Designing a minibinder against a bacterial integrase SAM-like N-terminal domain-containing protein

Target sequence: MNEQKQLSEVIDLWKIDKKQYVKKSSFSAYTLLIENHLLPNFGNKIAIEEADVQNFVFQKLETGLSHKTIKDILIVLKMILKFGAKNKWLQYTPFDIQFPTEREKHTIEVLTKSDQKK

Starting binder sequence: ERREELREFFEDQFRIIDELLEDFEEDEEAVEFARELKEMLRSLFRQPVSRGFSEAEIINAVNDVITKVFREHEGEFDDDFDDDDFDDIFRRRR

Backbone model:
């Protein structure tokens, strides 16, 4: 029986493993989402429960984060949870996460270099 | 005040990017991604100061910029490759 690990410890191990399989720009994006969202909300937990993830989604929606960005964050969380479960460091169970109807928001548009050259 | 909290948030993003650049300095694609991301974040920081957007709206824009730059360099996170993985964590049937 492997010793259970906090999510932050699983993330450290996941990053070492994942760095070898993905482009470095992908790894940079994953790292930013981890640092901005996953570590502050789940880093000290040894069990990630559906209610915790559902509350996280509602909290981020209240701050105005888009459904797509939240789903991207959850994709990263899922990769880490599957990795941790595969190594028997934590339990992974499928979650039934509900997203309410997306409301129109004020948005800030930022042009990429490609857009700016036009 | 809100400007100080926002400034600290942007400084944290730049710190993370700089740490990644240190790790990847020989990878031209990763360096270009990081430089573009920093440029867009600087532009975003200046815009909210002049327009009165809330802290939450600016944080959302930062996260949208991160994913937007990623998609331009890599494609999407995406439903095509991660659709089964996404369904696993959410357990919803289509």
């Amino acid at each position: 029986m492997n010793e259970q690990k906090q999510l932050s410890e699983v993330i450290d191990l996941w990053k070492i493993d994942k760095k070898q399989y993905v482009k470095k720009s992908s790894f940079s994006a994953y790292t930013l989402l981890i640092e901005n969202h996953l570590l502050p909300n789940f880093g000290n937990k040894i069990a990630i429960e559906e209610a915790d993830v559902q509350n996280f989604v509602f909290q981020k929606l209240e701050t105005g984060l888009s459904h797509k960005t939240i789903k991207d964050i959850l994709i990263v969380l899922k990769m880490i949870l599957k990795f941790g479960a595969k190594n028997k460091w934590l339990q992974y169970t499928p979650f039934d996460i509900q997203f309410p109807t997306e409301r129109e928001k004020h948005t800030i548009e930022v042009l990429t270099k490609s857009d700016q050259k036009k | 005040e809100r400007r100080e909290e926002l400034r600290e948030f942007f400084e944290d993003q730049f710190r993370i990017i700089d740490e990644l650049l240190e790790d990847f300095e020989e990878d031209e694609e990763a360096v270009e991604f990081a430089r573009e991301l920093k440029e867009m974040l600087r532009s975003l920081f200046r815009q909210p100061v002049s327009r009165g957007f809330s802290e939450a709206e600016i944080i959302n824009a930062v996260n949208d910029v991160i994913t937007k730059v990623f998609r331009e360099h890599e494609g999407e996170f995406d439903d095509d490759f991660d659709d089964d993985d996404f369904d696993d964590i959410f357990r919803r049937r289509r």

All structures and binding effects here were computed rather than measured, and may be mistaken.

The first variant changed Phe53 to Gln, Glu74 to Asp and Ile89 to Met. Predicted affinity held level with the starting design, which stayed the baseline. Gln53 gave up the ring's packing on target His106 and Ile108, and the shorter Asp74 kept its salt bridge to target Lys23 but lost its hydrogen bond to Ser26. Met89 reached beyond target Lys78 to Leu74 and Phe95, perhaps offsetting those losses.

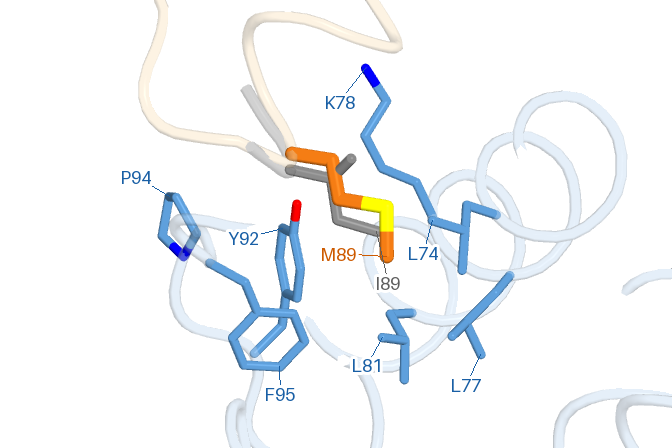
Ile89 to Met by target Leu74, Lys78 and Phe95, with the old side chain gray, the new one orange and target residues blue. The close-ups each come from a single predicted structure, whose polar contacts are dashed; a bond that most other predictions lack is treated as absent in the text.

Phe9 to Gln, Phe24 to Glu and Phe33 to Asn came next. The modelled interface deteriorated, leaving no reliable pose, and the changes were dropped. Phe24 had rested on target Lys19, Lys24 and Phe27, and Phe33 on Ser25 and Ser28, while Phe9 only grazed Asn36. Swapping rings for polar groups probably removed useful nonpolar surface.

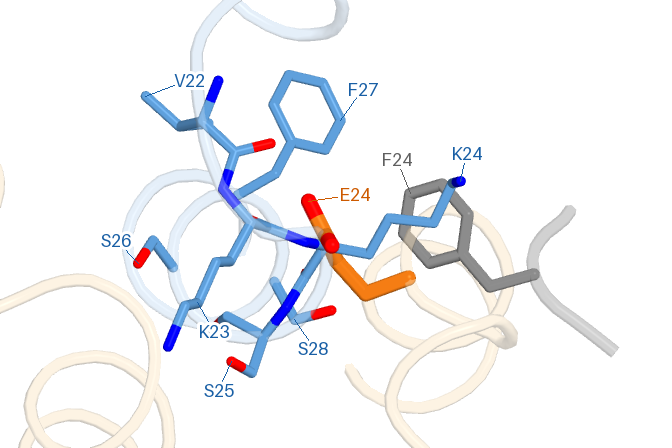
Phe24 to Glu, overlaid on the earlier pose, near target Lys24 and Phe27.

Ala56 to Asn with Asp87 to Leu made no real difference to the prediction and was not kept. The larger, polar Asn56 loosened the contact with target Thr63, and Leu87 lost a faint one with Lys78.

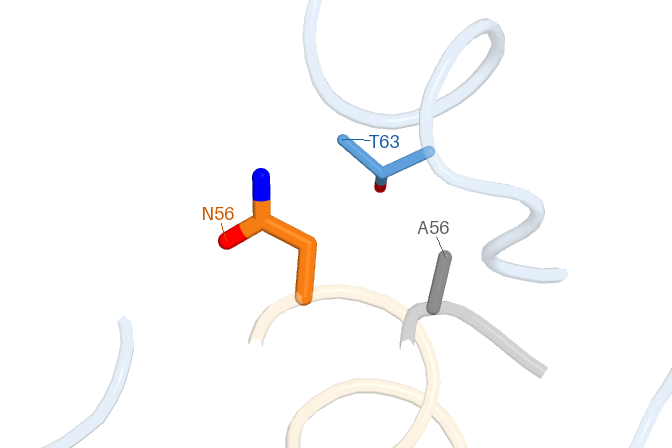
Ala56 to Asn beside target Thr63.

A variant with Leu20 to Ile, Glu57 to Tyr and Asp82 to Glu came out behind in the prediction, could not be placed confidently, and was discarded. Of the old residues, only Leu20 had been well seated, against target Phe27, Ser28 and Thr31. Isoleucine branches closer to the backbone and may have fitted poorly there, though the bulky Tyr57 could also have interfered.

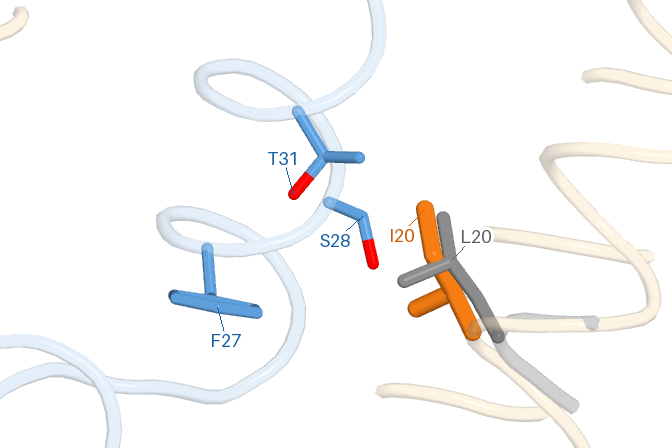
Leu20 to Ile by target Phe27, Ser28 and Thr31.

With Arg2 to Glu, Phe53 to Ile and Phe86 to Lys, predicted affinity hardly moved, so the baseline stood. Ile53 still lay against target Ile108 but no longer reached His106, suggesting that the ring was dispensable. Binder positions 2 and 86 had little or no contact to lose.

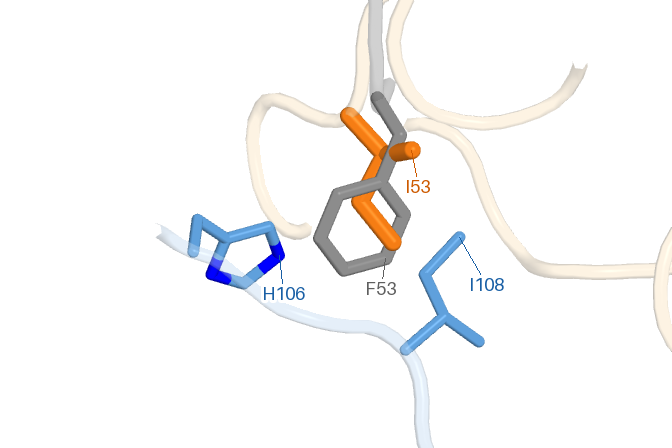
Phe53 to Ile near target His106 and Ile108.

Asn63 to Gly was paired with Ile89 to Trp. Predicted affinity rose sharply, and this became the baseline. Where Ile89 had met only target Lys78, the broad indole also covered Leu74, Leu77, Leu81, Tyr92, Phe95 and Ile97, and hydrogen-bonded to Tyr92. Gly63 surrendered a hydrogen bond to target His37, but its small size may have let the helix settle, since binder Asn60 and Asp64 gained bonds to target Lys60 and Ser66. Either change could have driven the gain.

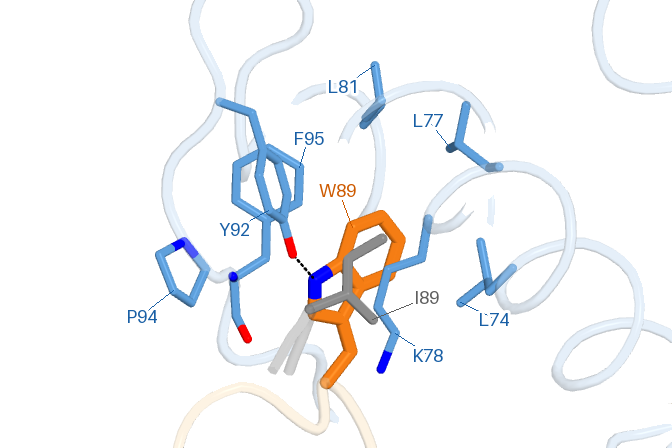
Ile89 to Trp among target Leu74, Leu77, Leu81, Tyr92 and Phe95.

Ile16 to Val, Phe53 to Tyr and Asp87 to Glu finished even in the prediction and were set aside. Val16 kept target Leu32 and traded Glu35 for Thr31, while Tyr53 sat on Ile108 as before. Glu87 lost a salt bridge to target Lys82 and a hydrogen bond to Tyr92, so those bonds seemed inessential.

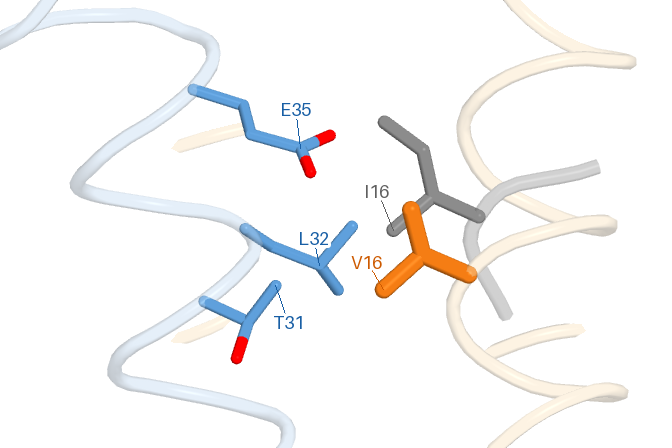
Ile16 to Val by target Thr31, Leu32 and Glu35.

Gln13 to Leu together with Ile17 to Gly was expected to hurt badly and was rejected. Leucine could not replace the glutamine's hydrogen bond to target Asn36, and glycine had no side chain to lay on Leu32. Glycine also tends to destabilize helices. The pose shifted, and binder Leu20 came away from target Phe27 and Ser28.

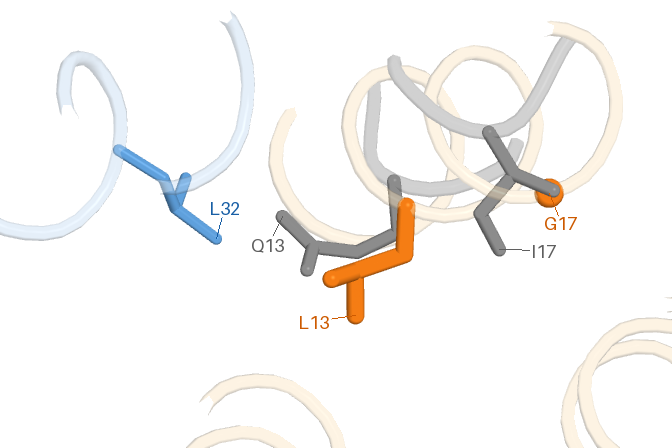
Gln13 to Leu and Ile17 to Gly near target Leu32, with the old binder overlaid on the new pose.

Glu57 to Gln and Phe81 to Leu left the modelled interface about as good as the baseline, which was retained. Gln57 eased off target Thr63, and Leu81 lost a glancing contact with Lys78. Both sites looked peripheral.

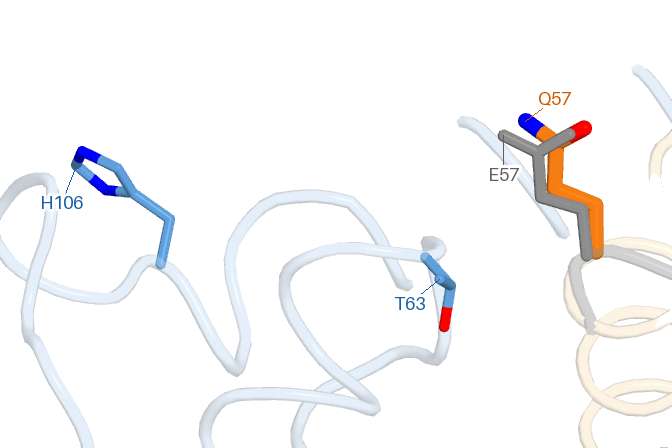
Glu57 to Gln near target Thr63 and His106.

For Arg71 to His, Trp89 to Phe and Arg93 to Asp, predicted affinity was essentially unchanged, and none was adopted. His71 replaced a salt bridge to target Asp72 with a hydrogen bond, and position 93 stayed off the target. Phe89 kept target Leu74, Lys78, Tyr92 and Phe95 but lost Leu77, Leu81, Ile97 and the Tyr92 hydrogen bond. A smaller aromatic ring apparently could serve.

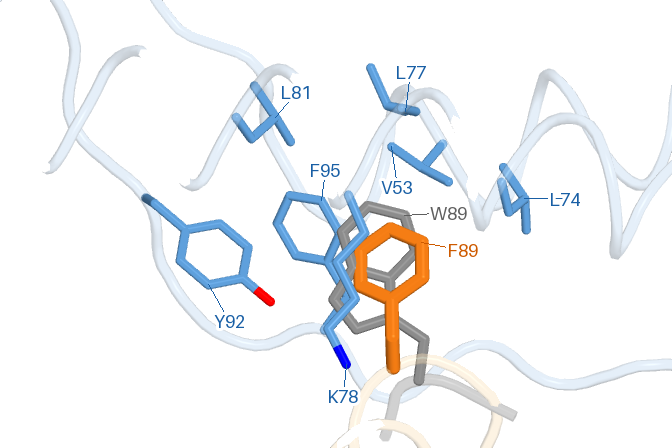
Trp89 to Phe by target Leu74, Lys78, Tyr92 and Phe95.

Another variant carried Asp64 to Glu, Phe77 to His and Asp78 to His. The modelled interface deteriorated severely, so the baseline remained. Glu64 preserved the hydrogen bonds to target Ser66 and Thr69, and position 78 stayed marginal. The more polar His77 lost the phenyl ring's contacts with target Tyr30, Leu33, Asp72 and Val76. That was the most visible loss, though its share of the damage was not isolated.

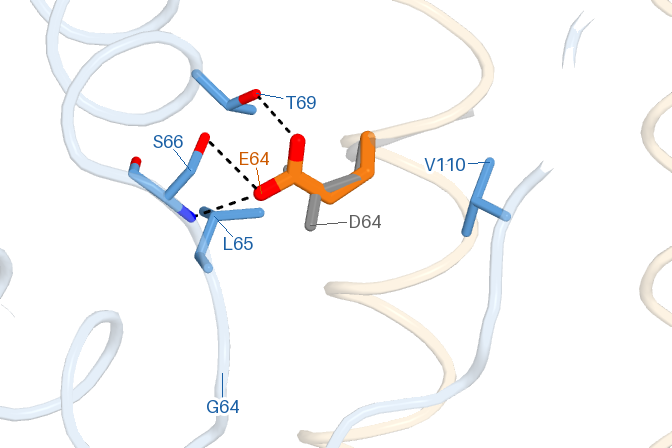
Asp64 to Glu by target Leu65, Ser66 and Thr69.

Asp27 to Tyr with Arg71 to Thr fell far behind in the prediction, yielded no dependable pose, and was abandoned. Asp27 had lain against target Lys24, where a negative charge was a natural fit, and Arg71 had paired with target Asp72. Histidine had been tolerated at 71, so lost charge alone was an unlikely explanation there, but threonine may have been too short to reach.

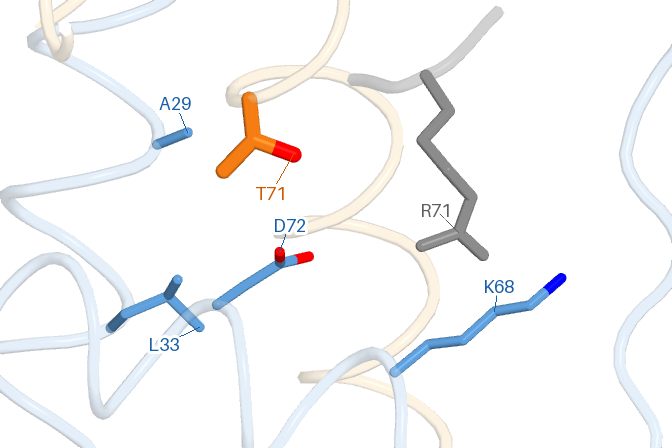
Arg71 to Thr, overlaid on the earlier pose, near target Lys68 and Asp72.

Phe70 to Trp and Phe81 to Arg were expected to help, and together formed the new baseline. In a shifted pose, Trp70 left target Ser25, kept Ser26 and Ala29, and added packing on Tyr30 and a hydrogen bond to Ser26. An indole offers both a wide face and a hydrogen-bond donor, which plausibly suited this partly polar patch. Arg81 made no lasting contact, making Trp70 the likelier contributor.

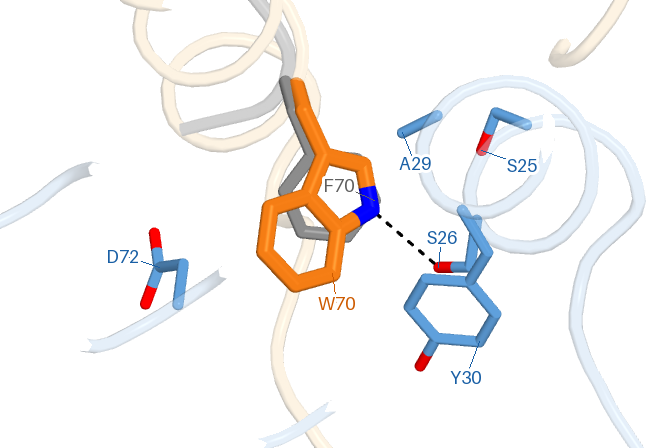
Phe70 to Trp by target Ser26, Ala29 and Tyr30.

When Gln13 to Met, Phe33 to Leu and Thr67 to Leu were combined, predicted affinity fell steeply, and the variant was dropped. Met13 leaned on target Leu32 instead of hydrogen-bonding to Asn36, and Leu33 of the binder lost target Ser25. Leu67 found target Ala29 and Leu32 but forfeited the hydroxyl's bond to Thr69, and the pose moved. The added nonpolar contacts apparently could not make up for what was lost.

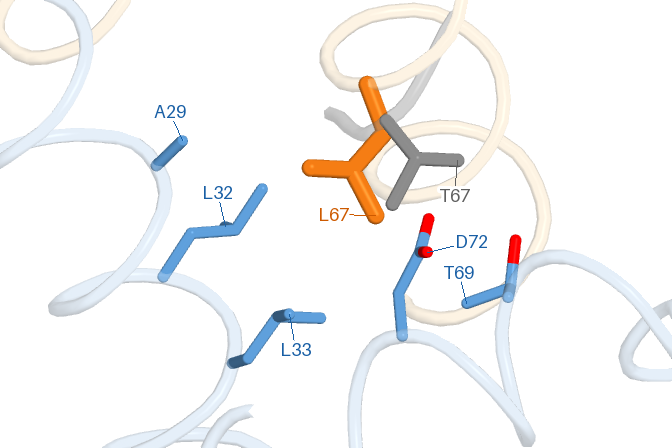
Thr67 to Leu among target Ala29, Leu32, Leu33 and Thr69.

Glu57 to Gln, Phe77 to Pro and Asp82 to Glu tied with the baseline in the prediction and were not taken forward. Pro77 gave up the ring's packing on target Tyr30, Asp72, Ile75, Val76 and Met79, Gln57 only brushed the target, and position 82 stayed clear of it. The contacts did not explain why this cost so little, but they argued against blaming the earlier His77 result on lost packing alone.

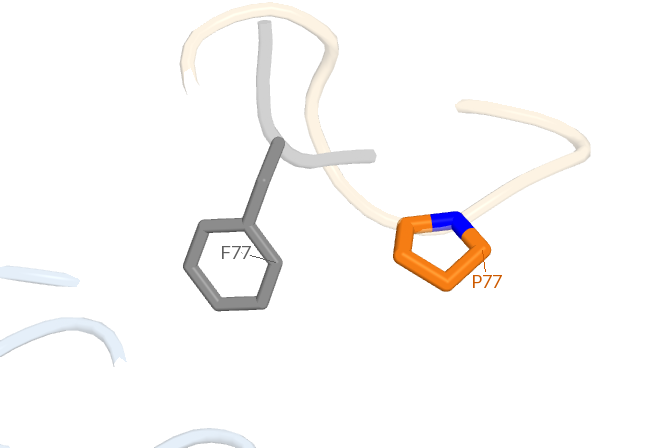
Phe77 to Pro, with the old binder overlaid on the new pose and no target residue close enough to draw.

With Leu20 to Phe, Glu57 to Arg and Glu76 to Ser, the modelled interface improved, and the baseline was updated. Phe20 kept target Ser28 and Thr31 and exchanged Phe27 for Leu32, perhaps covering that helix face more fully. Arg57 still rested on target Thr63, Ser76 only skimmed Tyr30, and binder Asp80 gained a hydrogen bond to that tyrosine. No single change could be credited.

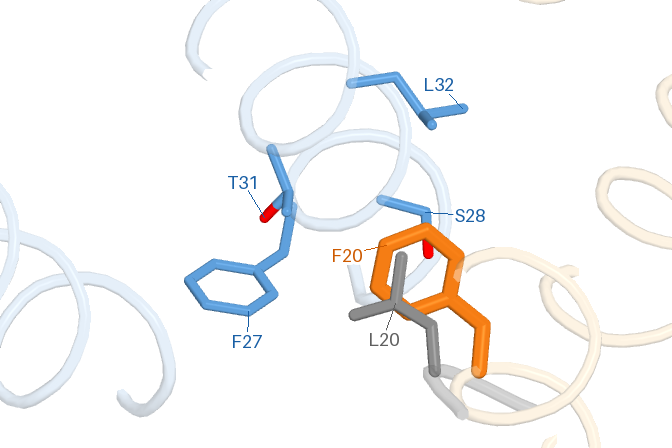
Leu20 to Phe by target Phe27, Ser28, Thr31 and Leu32.

Ala34 to Leu, Phe77 to Pro and Arg93 to Glu came out ahead in the prediction and were kept. Leu34 made slight contact with target Ser28, and Glu93 made none. This time Pro77 lay against target Asp72 and Ile75, a smaller footprint than the phenylalanine's, while binder Phe20 moved from target Leu32 back to Phe27. Proline may have stiffened the loop usefully, but its earlier neutral showing suggested a dependence on the accompanying changes.

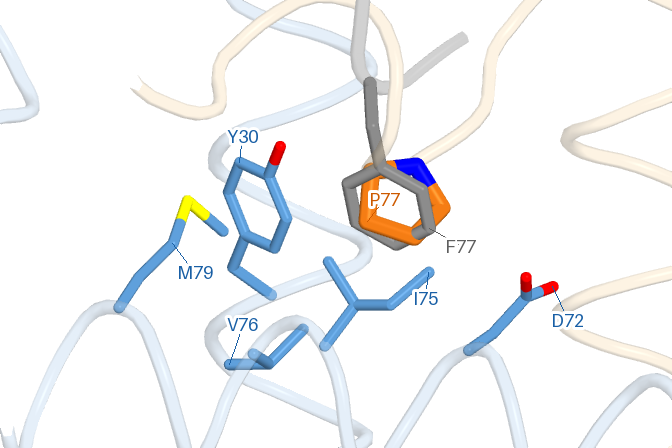
Phe77 to Pro near target Tyr30, Asp72 and Ile75.

That variant was the best overall, far ahead of the start in the prediction and with a confidently modelled interface. It carried Phe20, Leu34, Arg57, Gly63, Trp70, Ser76, Pro77, Arg81, Trp89 and Glu93.

Final sequence: ERREELREFFEDQFRIIDEFLEDFEEDEEAVEFLRELKEMLRSLFRQPVSRGFSEARIINAVGDVITKVWREHEGSPDDDRDDDDFDDWFRRER

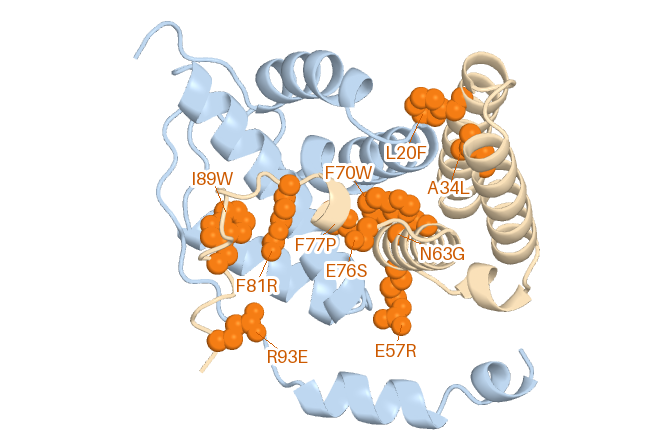
The final complex, with the target pale blue, the binder pale orange and changed side chains as orange spheres.

The predictions favored aromatic side chains on separate patches of this target: Trp or Phe at binder position 89 against target Leu74, Tyr92 and Phe95, Trp70 against Ser26, Ala29 and Tyr30, and Phe20, Phe24 and Phe33 along the stretch from Lys19 to Thr31. Between these, they favored polar partners, with binder Gln13 bonding to target Asn36, Asp64 to Ser66 and Thr69, Thr67 to Thr69, and Arg or His at 71 to Asp72. Glycine at binder position 63 accompanied the largest gain, while positions 53, 81 and 93 tolerated varied chemistry.

The predictions disfavored variants that made binder Gln13 or Thr67 nonpolar, stripped the rings from positions 24 and 33, or put glycine at 17. Sets containing Ile20 and Tyr57, Tyr27 and Thr71, or Glu64, His77 and His78 also fared poorly. Because changes always came in groups, these single-position preferences remained inferences.